Editing a minibinder against a bacterial winged helix protein

The target is a bacterial winged helix DNA-binding domain-containing protein, possibly a single domain of it: MNHPRLALDPVIHSPIRFSITAALAAVDEADFKSVRDAVEISDSVLSKQISTLEEAGYVTVRKIFVGKRPRTYISLTARGRKAWGTHVRALREIAG

The starting design is a minibinder of 70 residues: SFLKGMKKMLAAILKAQAEGKPMDELIQKEGPEYAKAMGITLELNKALMKYYDKNPEELKEAIAELKAEQ

The site is largely helical. Target Pro15, Ile16 and Phe18 offer a nonpolar surface, extended by Ala38 and Val39, which meet the binder's first helix, and by Trp84, Val88 and Leu91, which meet its third. The binder's fourth helix lies against target Ser14, Pro15 and Ile16.

Every structure here is computed, and every change in binding is a prediction rather than a measurement. Each design makes one edit to the baseline, the best binder so far.

1. Glu58 to Asp, in the binder's fourth helix, raises predicted affinity. The glutamate only grazes target His13, whereas the aspartate rests against target Arg5 and forms a salt bridge with it. Binder Glu61 also pairs with that arginine, and binder Phe2 picks up target Ala22. Since the charge is unchanged, the shorter side chain may simply fit better. Asp58 joins the baseline.

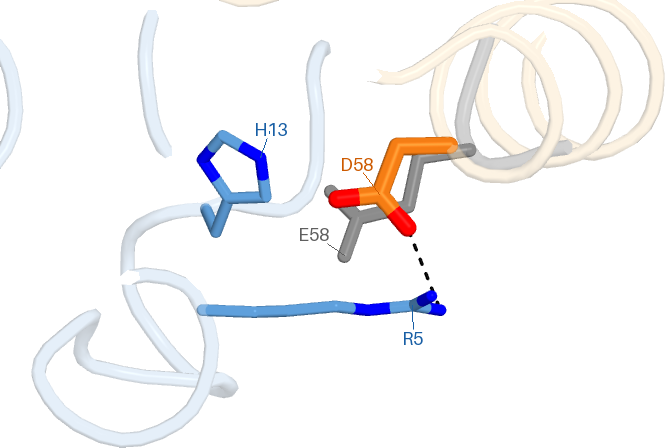
Glu58 to Asp beside target Arg5 and His13, with the old side chain gray, the new one orange and target residues blue. Dashes in these pictures mark polar contacts in a single prediction; only those that persist from model to model count as bonds in the text.

2. Asp58 to Tyr scores far below the baseline. The packing and salt bridge with target Arg5 disappear, and the tyrosine finds no lasting partner. A bulky aromatic ring is probably hard to accommodate here, so Asp58 stays.

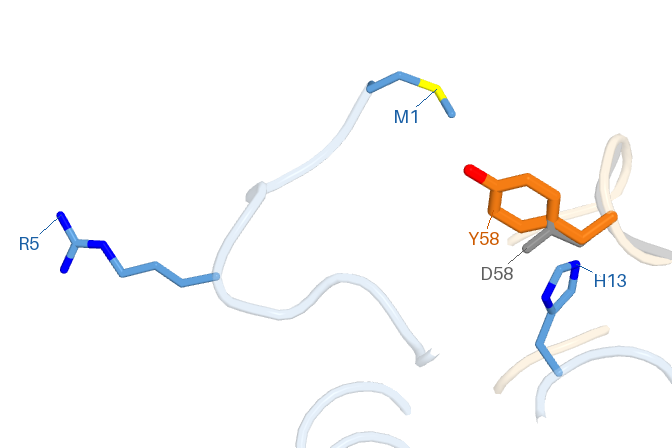
Asp58 to Tyr, with target Met1, Arg5 and His13.

3. Lys54 to Arg, at the end of the third helix, leaves predicted affinity about level. Both residues hydrogen bond to the backbone of target Ile94 and Ala95. Arginine adds packing against that alanine, while binder Asp58 loses its packing against target Arg5. Either long, positive donor seems able to serve these backbone groups, and the baseline keeps lysine.

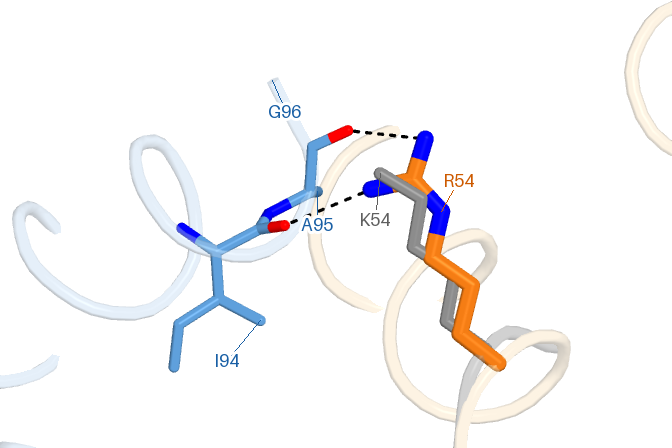
Lys54 to Arg near target Ile94, Ala95 and Gly96.

4. With Phe2 to Leu, in the first helix, predicted affinity rises. The ring spreads across target Ser19, Ala22, Ala23, Ala38 and Val39. Leucine touches just Ala38 and Val39 of that group and preserves the hydrogen bond between the binder's backbone and that of Ala38. The contacts do not explain the gain, though a smaller side chain might let the helix settle more comfortably. Leu2 is carried forward.

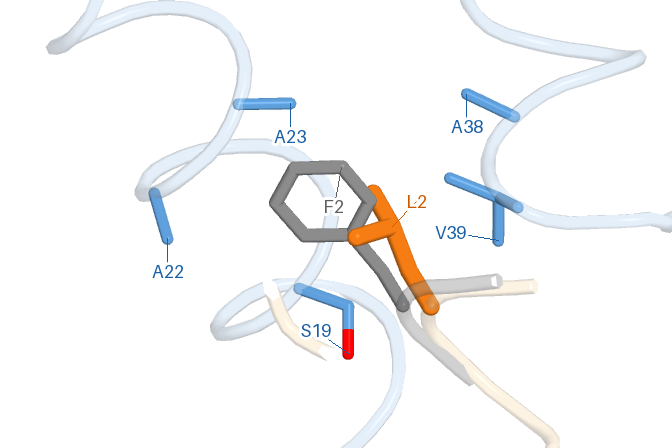
Phe2 to Leu among target Ser19, Ala22, Ala23, Ala38 and Val39.

5. Glu65 to Arg, in the fourth helix, makes predicted affinity fall sharply. Glutamate hydrogen bonds to target Ser14 and lies against both it and Pro15. Arginine gives up these contacts and brings a positive charge close to target Arg17. The likely cost is a lost hydrogen bond acceptor compounded by repulsion, and the edit is dropped.

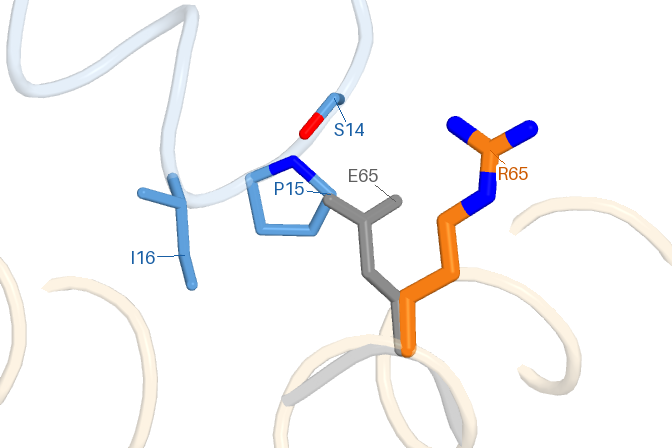
Glu65 to Arg beside target Ser14, Pro15 and Ile16.

6. Glu43 to Asp, in the third helix, scores about the same as the baseline. Although Glu43 pairs with target Arg92 in the starting design, it has no consistent contact in the current baseline. Aspartate forms that salt bridge to no evident benefit, perhaps because pairing the charges barely repays the cost of shedding their water. Glu43 remains.

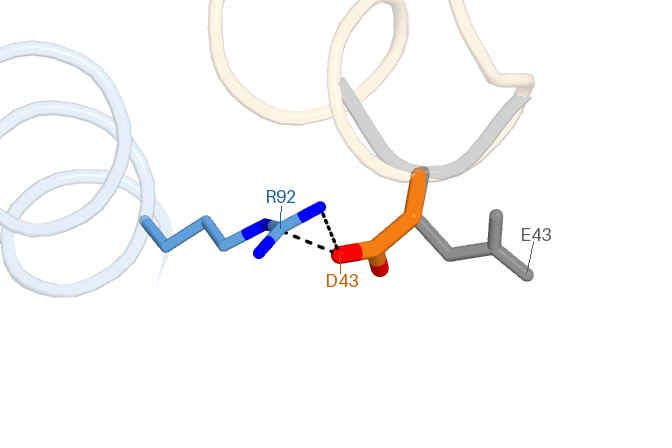
Glu43 to Asp, with target Arg92.

7. Asn55 to Trp, in the loop after the third helix, scores far below the baseline. Asparagine only brushes target His3 and Ile94, and the edited binder cannot be placed reliably on the target, so there are no new contacts to interpret. Asparagine often suits tight turns, and a large ring might disturb this one. The loop keeps Asn55.

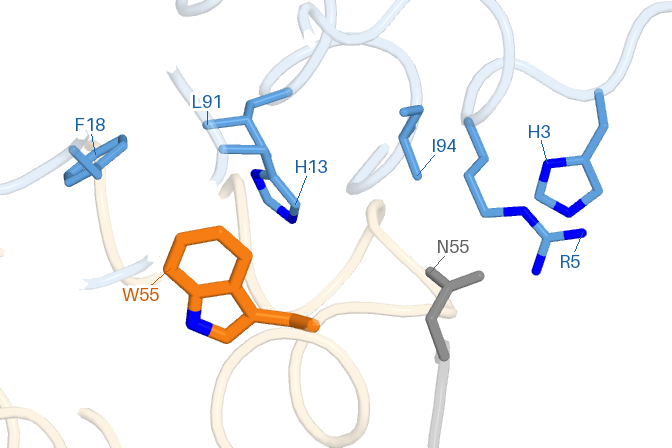
Asn55 to Trp, laid onto the baseline's pose, with target His3, Arg5, His13, Phe18, Leu91 and Ile94.

8. Glu65 to Ile lowers predicted affinity. Isoleucine lies against target Pro15 and Ile16, but its hydrocarbon side chain cannot make the glutamate's hydrogen bond to target Ser14. Nonpolar contact apparently does not replace that polar interaction, and Glu65 is retained.

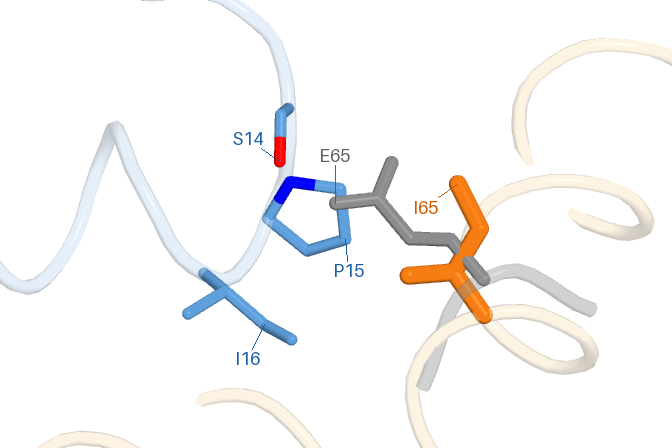
Glu65 to Ile near target Ser14, Pro15 and Ile16.

9. After Tyr52 to Gln, in the third helix, predicted affinity falls steeply. Tyrosine makes only glancing contact with target His13, and the glutamine design yields no dependable bound arrangement. Target contacts do not account for the loss; the ring may instead support the binder's own fold. Tyr52 stays.

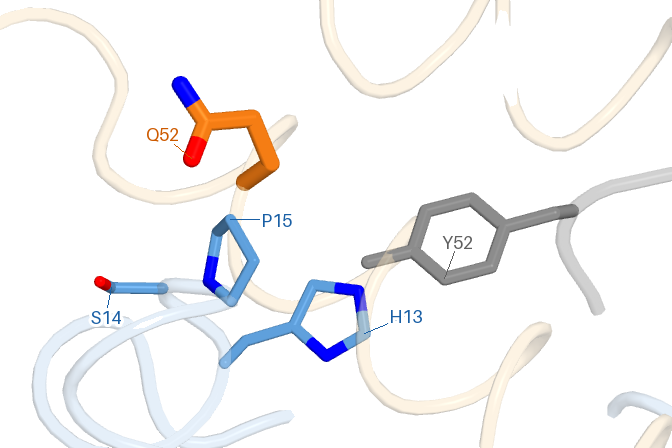
Tyr52 to Gln, superimposed on the baseline's pose, with target His13, Ser14 and Pro15.

10. Leu44 to Glu, also in the third helix, scores below the baseline. Leucine nestles against target Phe18, Trp84 and Val88, of which glutamate keeps only Val88. Binder Ile40 takes up contact with the two aromatic residues, and binder Leu2 reaches target Ala23, without making up the difference. A charged group probably sits poorly on this oily patch, and Leu44 is kept.

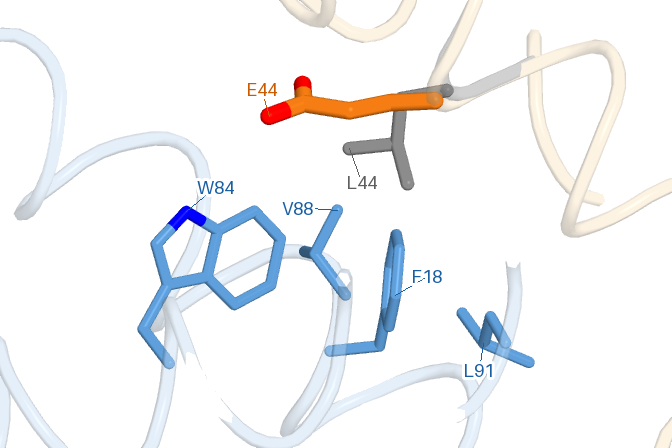
Leu44 to Glu among target Phe18, Trp84, Val88 and Leu91.

11. Glu69 to Ala, near the end of the fourth helix, scores above the baseline. Glutamate touches target Ile16 and forms a salt bridge with target Lys48, while alanine scarcely reaches target Ile16 and Val45. Lost contacts offer no explanation for a gain, though alanine's strong preference for helices may help. Ala69 enters the baseline.

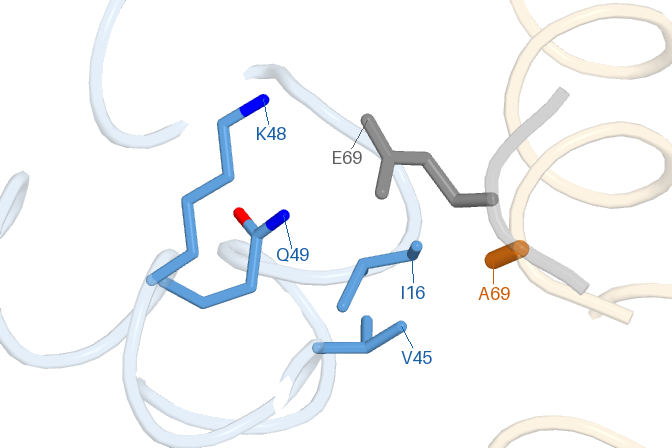
Glu69 to Ala, with target Ile16, Val45, Lys48 and Gln49.

12. Asp58 to Gly leaves predicted affinity essentially unchanged. In this baseline the aspartate only skims target Arg5 and His13, and glycine makes no persistent contact. Taken with glutamate and tyrosine, this suggests that being small matters more at position 58 than forming a salt bridge. The baseline retains Asp58.

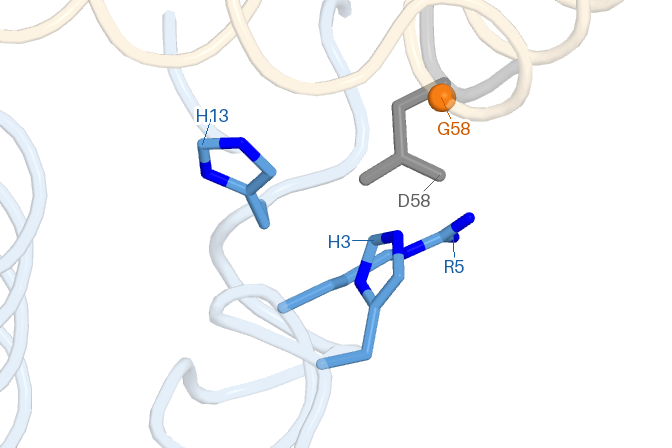
Asp58 to Gly near target His3, Arg5 and His13.

13. With Met6 to Phe, in the first helix, predicted affinity rises. Both side chains contact target Pro15 and Phe18, but a flat, rigid ring may fit proline and another aromatic ring better than flexible methionine does. Elsewhere, binder Leu2 gains contact with target Ser19, and binder Glu65 adds a hydrogen bond to the backbone of target Ile16, either of which could contribute. Phe6 is carried forward.

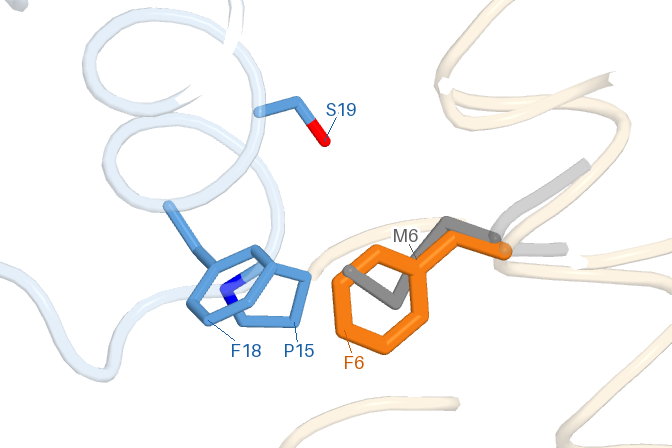
Met6 to Phe beside target Pro15, Phe18 and Ser19.

14. Leu3 to Val, in the same helix, scores level with the baseline. Leucine spans target Ile16 and Val39, while the shorter valine reaches only the latter. The Ile16 contact therefore seems dispensable from this position. With nothing gained, Leu3 remains.

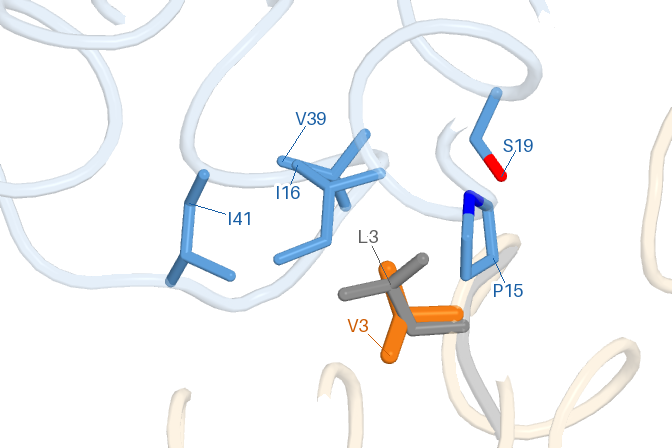
Leu3 to Val among target Pro15, Ile16, Ser19, Val39 and Ile41.

15. Leu48 to Phe, in the third helix, lowers predicted affinity. The ring keeps leucine's contacts with target Phe18 and Leu91 and adds His13, while binder Leu3 and Glu43 gain target Pro15 and Arg92, respectively. However, binder Leu2 shifts to target Phe18, leaving Ala38 and Val39 and losing its backbone hydrogen bond. The extra bulk appears to unseat the start of the first helix, and Leu48 stays.

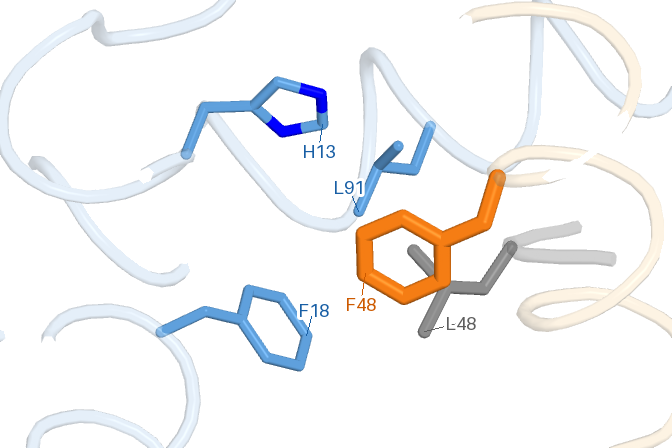
Leu48 to Phe, with target His13, Phe18 and Leu91.

16. Leu66 to Val, in the fourth helix, makes little difference to predicted affinity. Either residue rests on target Pro15, so a smaller nonpolar group seems sufficient. New contacts of binder Leu3, Glu43 and Tyr51 with target Pro15, Arg92 and Arg5, respectively, bring no net advantage. The baseline keeps Leu66.

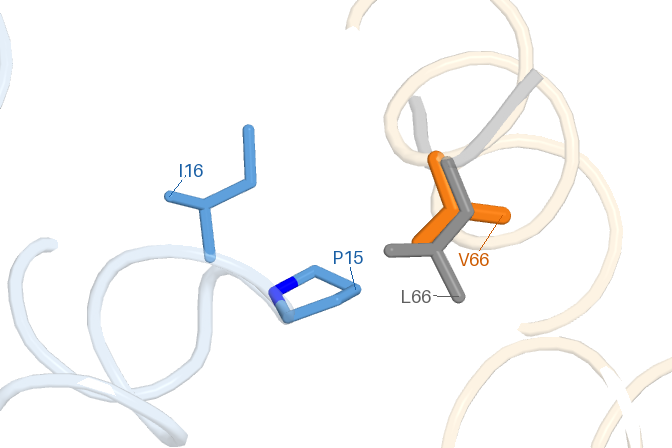
Leu66 to Val beside target Pro15 and Ile16.

17. Glu65 to His scores far below the baseline. Glutamate now hydrogen bonds to both target Ser14 and the backbone of Ile16, whereas histidine merely leans on Ile16. Binder Asp58 and Ala62 also lose their packing against target Arg5 and Pro15, respectively. As with arginine and isoleucine, the missing carboxylate is the likely cause, and Glu65 is retained.

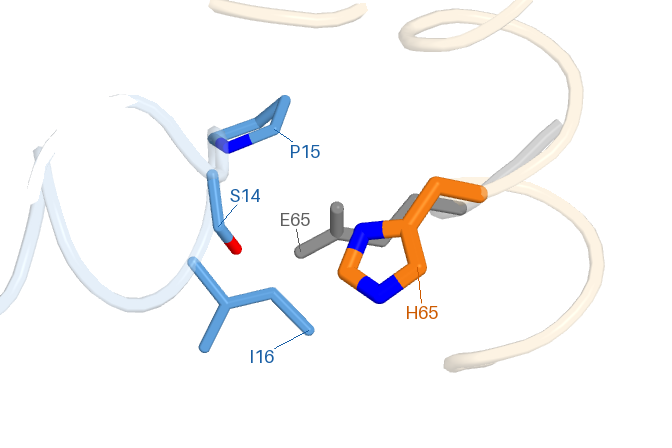
Glu65 to His, with target Ser14, Pro15 and Ile16.

18. With Glu43 to Trp, predicted affinity falls a long way. Tryptophan lies against target Arg92, which the glutamate hardly reaches, and binder Lys54 gains packing against target Ala95. Binder Glu65, however, loses its hydrogen bond to the backbone of target Ile16. The large ring may shift the binder, though these contacts do not fully explain so large a drop. The edit is discarded.

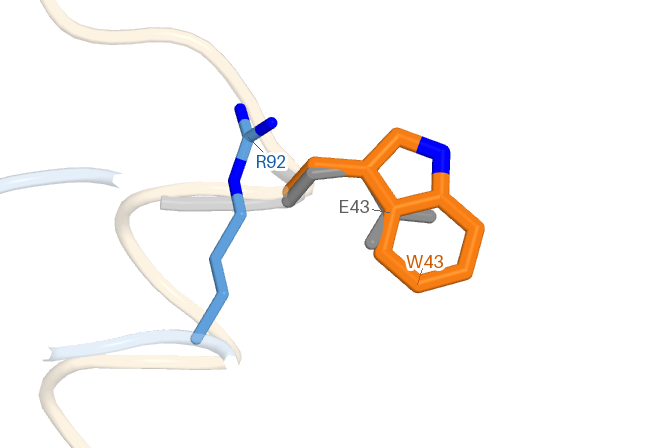
Glu43 to Trp beside target Arg92.

19. Ala62 to Trp, in the fourth helix, scores far below the baseline. Alanine touches target Pro15, and tryptophan extends this to His13, Ser14 and Phe18, while binder Lys54 gains packing against target Ala95. But binder Leu2 loses its packing and backbone hydrogen bond with target Ala38, and binder Leu3 leaves target Ile16. The ring probably acts as a wedge where the proteins approach closely, so Ala62 stays.

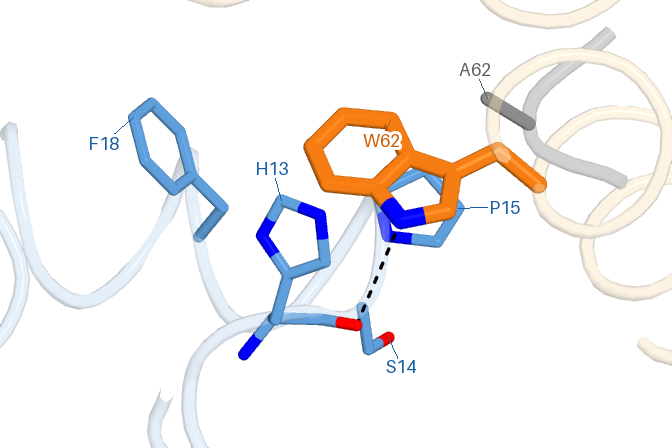
Ala62 to Trp among target His13, Ser14, Pro15 and Phe18.

The best overall is design 13, which scores far above the start and combines Phe2 to Leu, Met6 to Phe, Glu58 to Asp and Glu69 to Ala. Its interface is predicted with confidence, and its sequence is: SLLKGFKKMLAAILKAQAEGKPMDELIQKEGPEYAKAMGITLELNKALMKYYDKNPEDLKEAIAELKAAQ

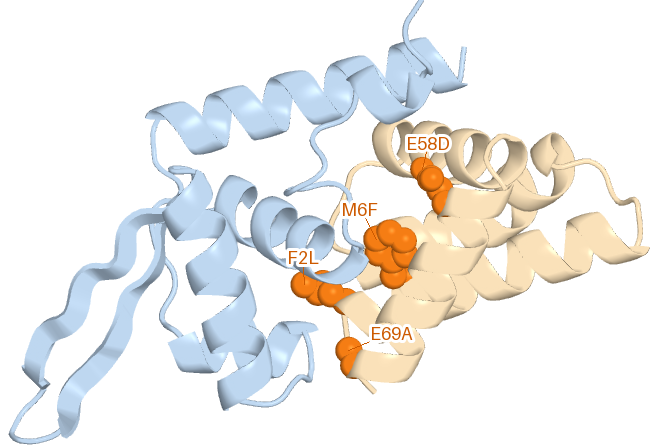
The final complex, with the target pale blue, the binder pale orange and side chains that differ from the start as orange spheres.

Against this target, the predictions favor a closely fitted nonpolar core. An aromatic ring at binder position 6 covers target Pro15 and Phe18, and leucines at 44 and 48 cover the patch of target Phe18, Trp84, Val88 and Leu91. Binder Ala47 and Tyr51 extend that surface but are untested. Leucine is preferred to phenylalanine at position 2, whose backbone bonds to target Ala38, while positions 3 and 66 each accept leucine or valine.

Among polar contacts, the clearest predicted preference is for glutamate at binder position 65, hydrogen bonding to target Ser14 and the backbone of Ile16. Position 54 takes lysine or arginine, position 58 favors a small residue, and alanine does better than glutamate at 69. Salt bridges alone are a poor guide to predicted affinity here.

The predictions argue against a negative charge at binder position 44, against large rings at 43, 48, 55, 58 and 62, and against trading Tyr52 for glutamine despite its slight contact with the target. Added contact appears to be a poor bargain when it costs the hydrogen bonds made by binder Leu2 or Glu65.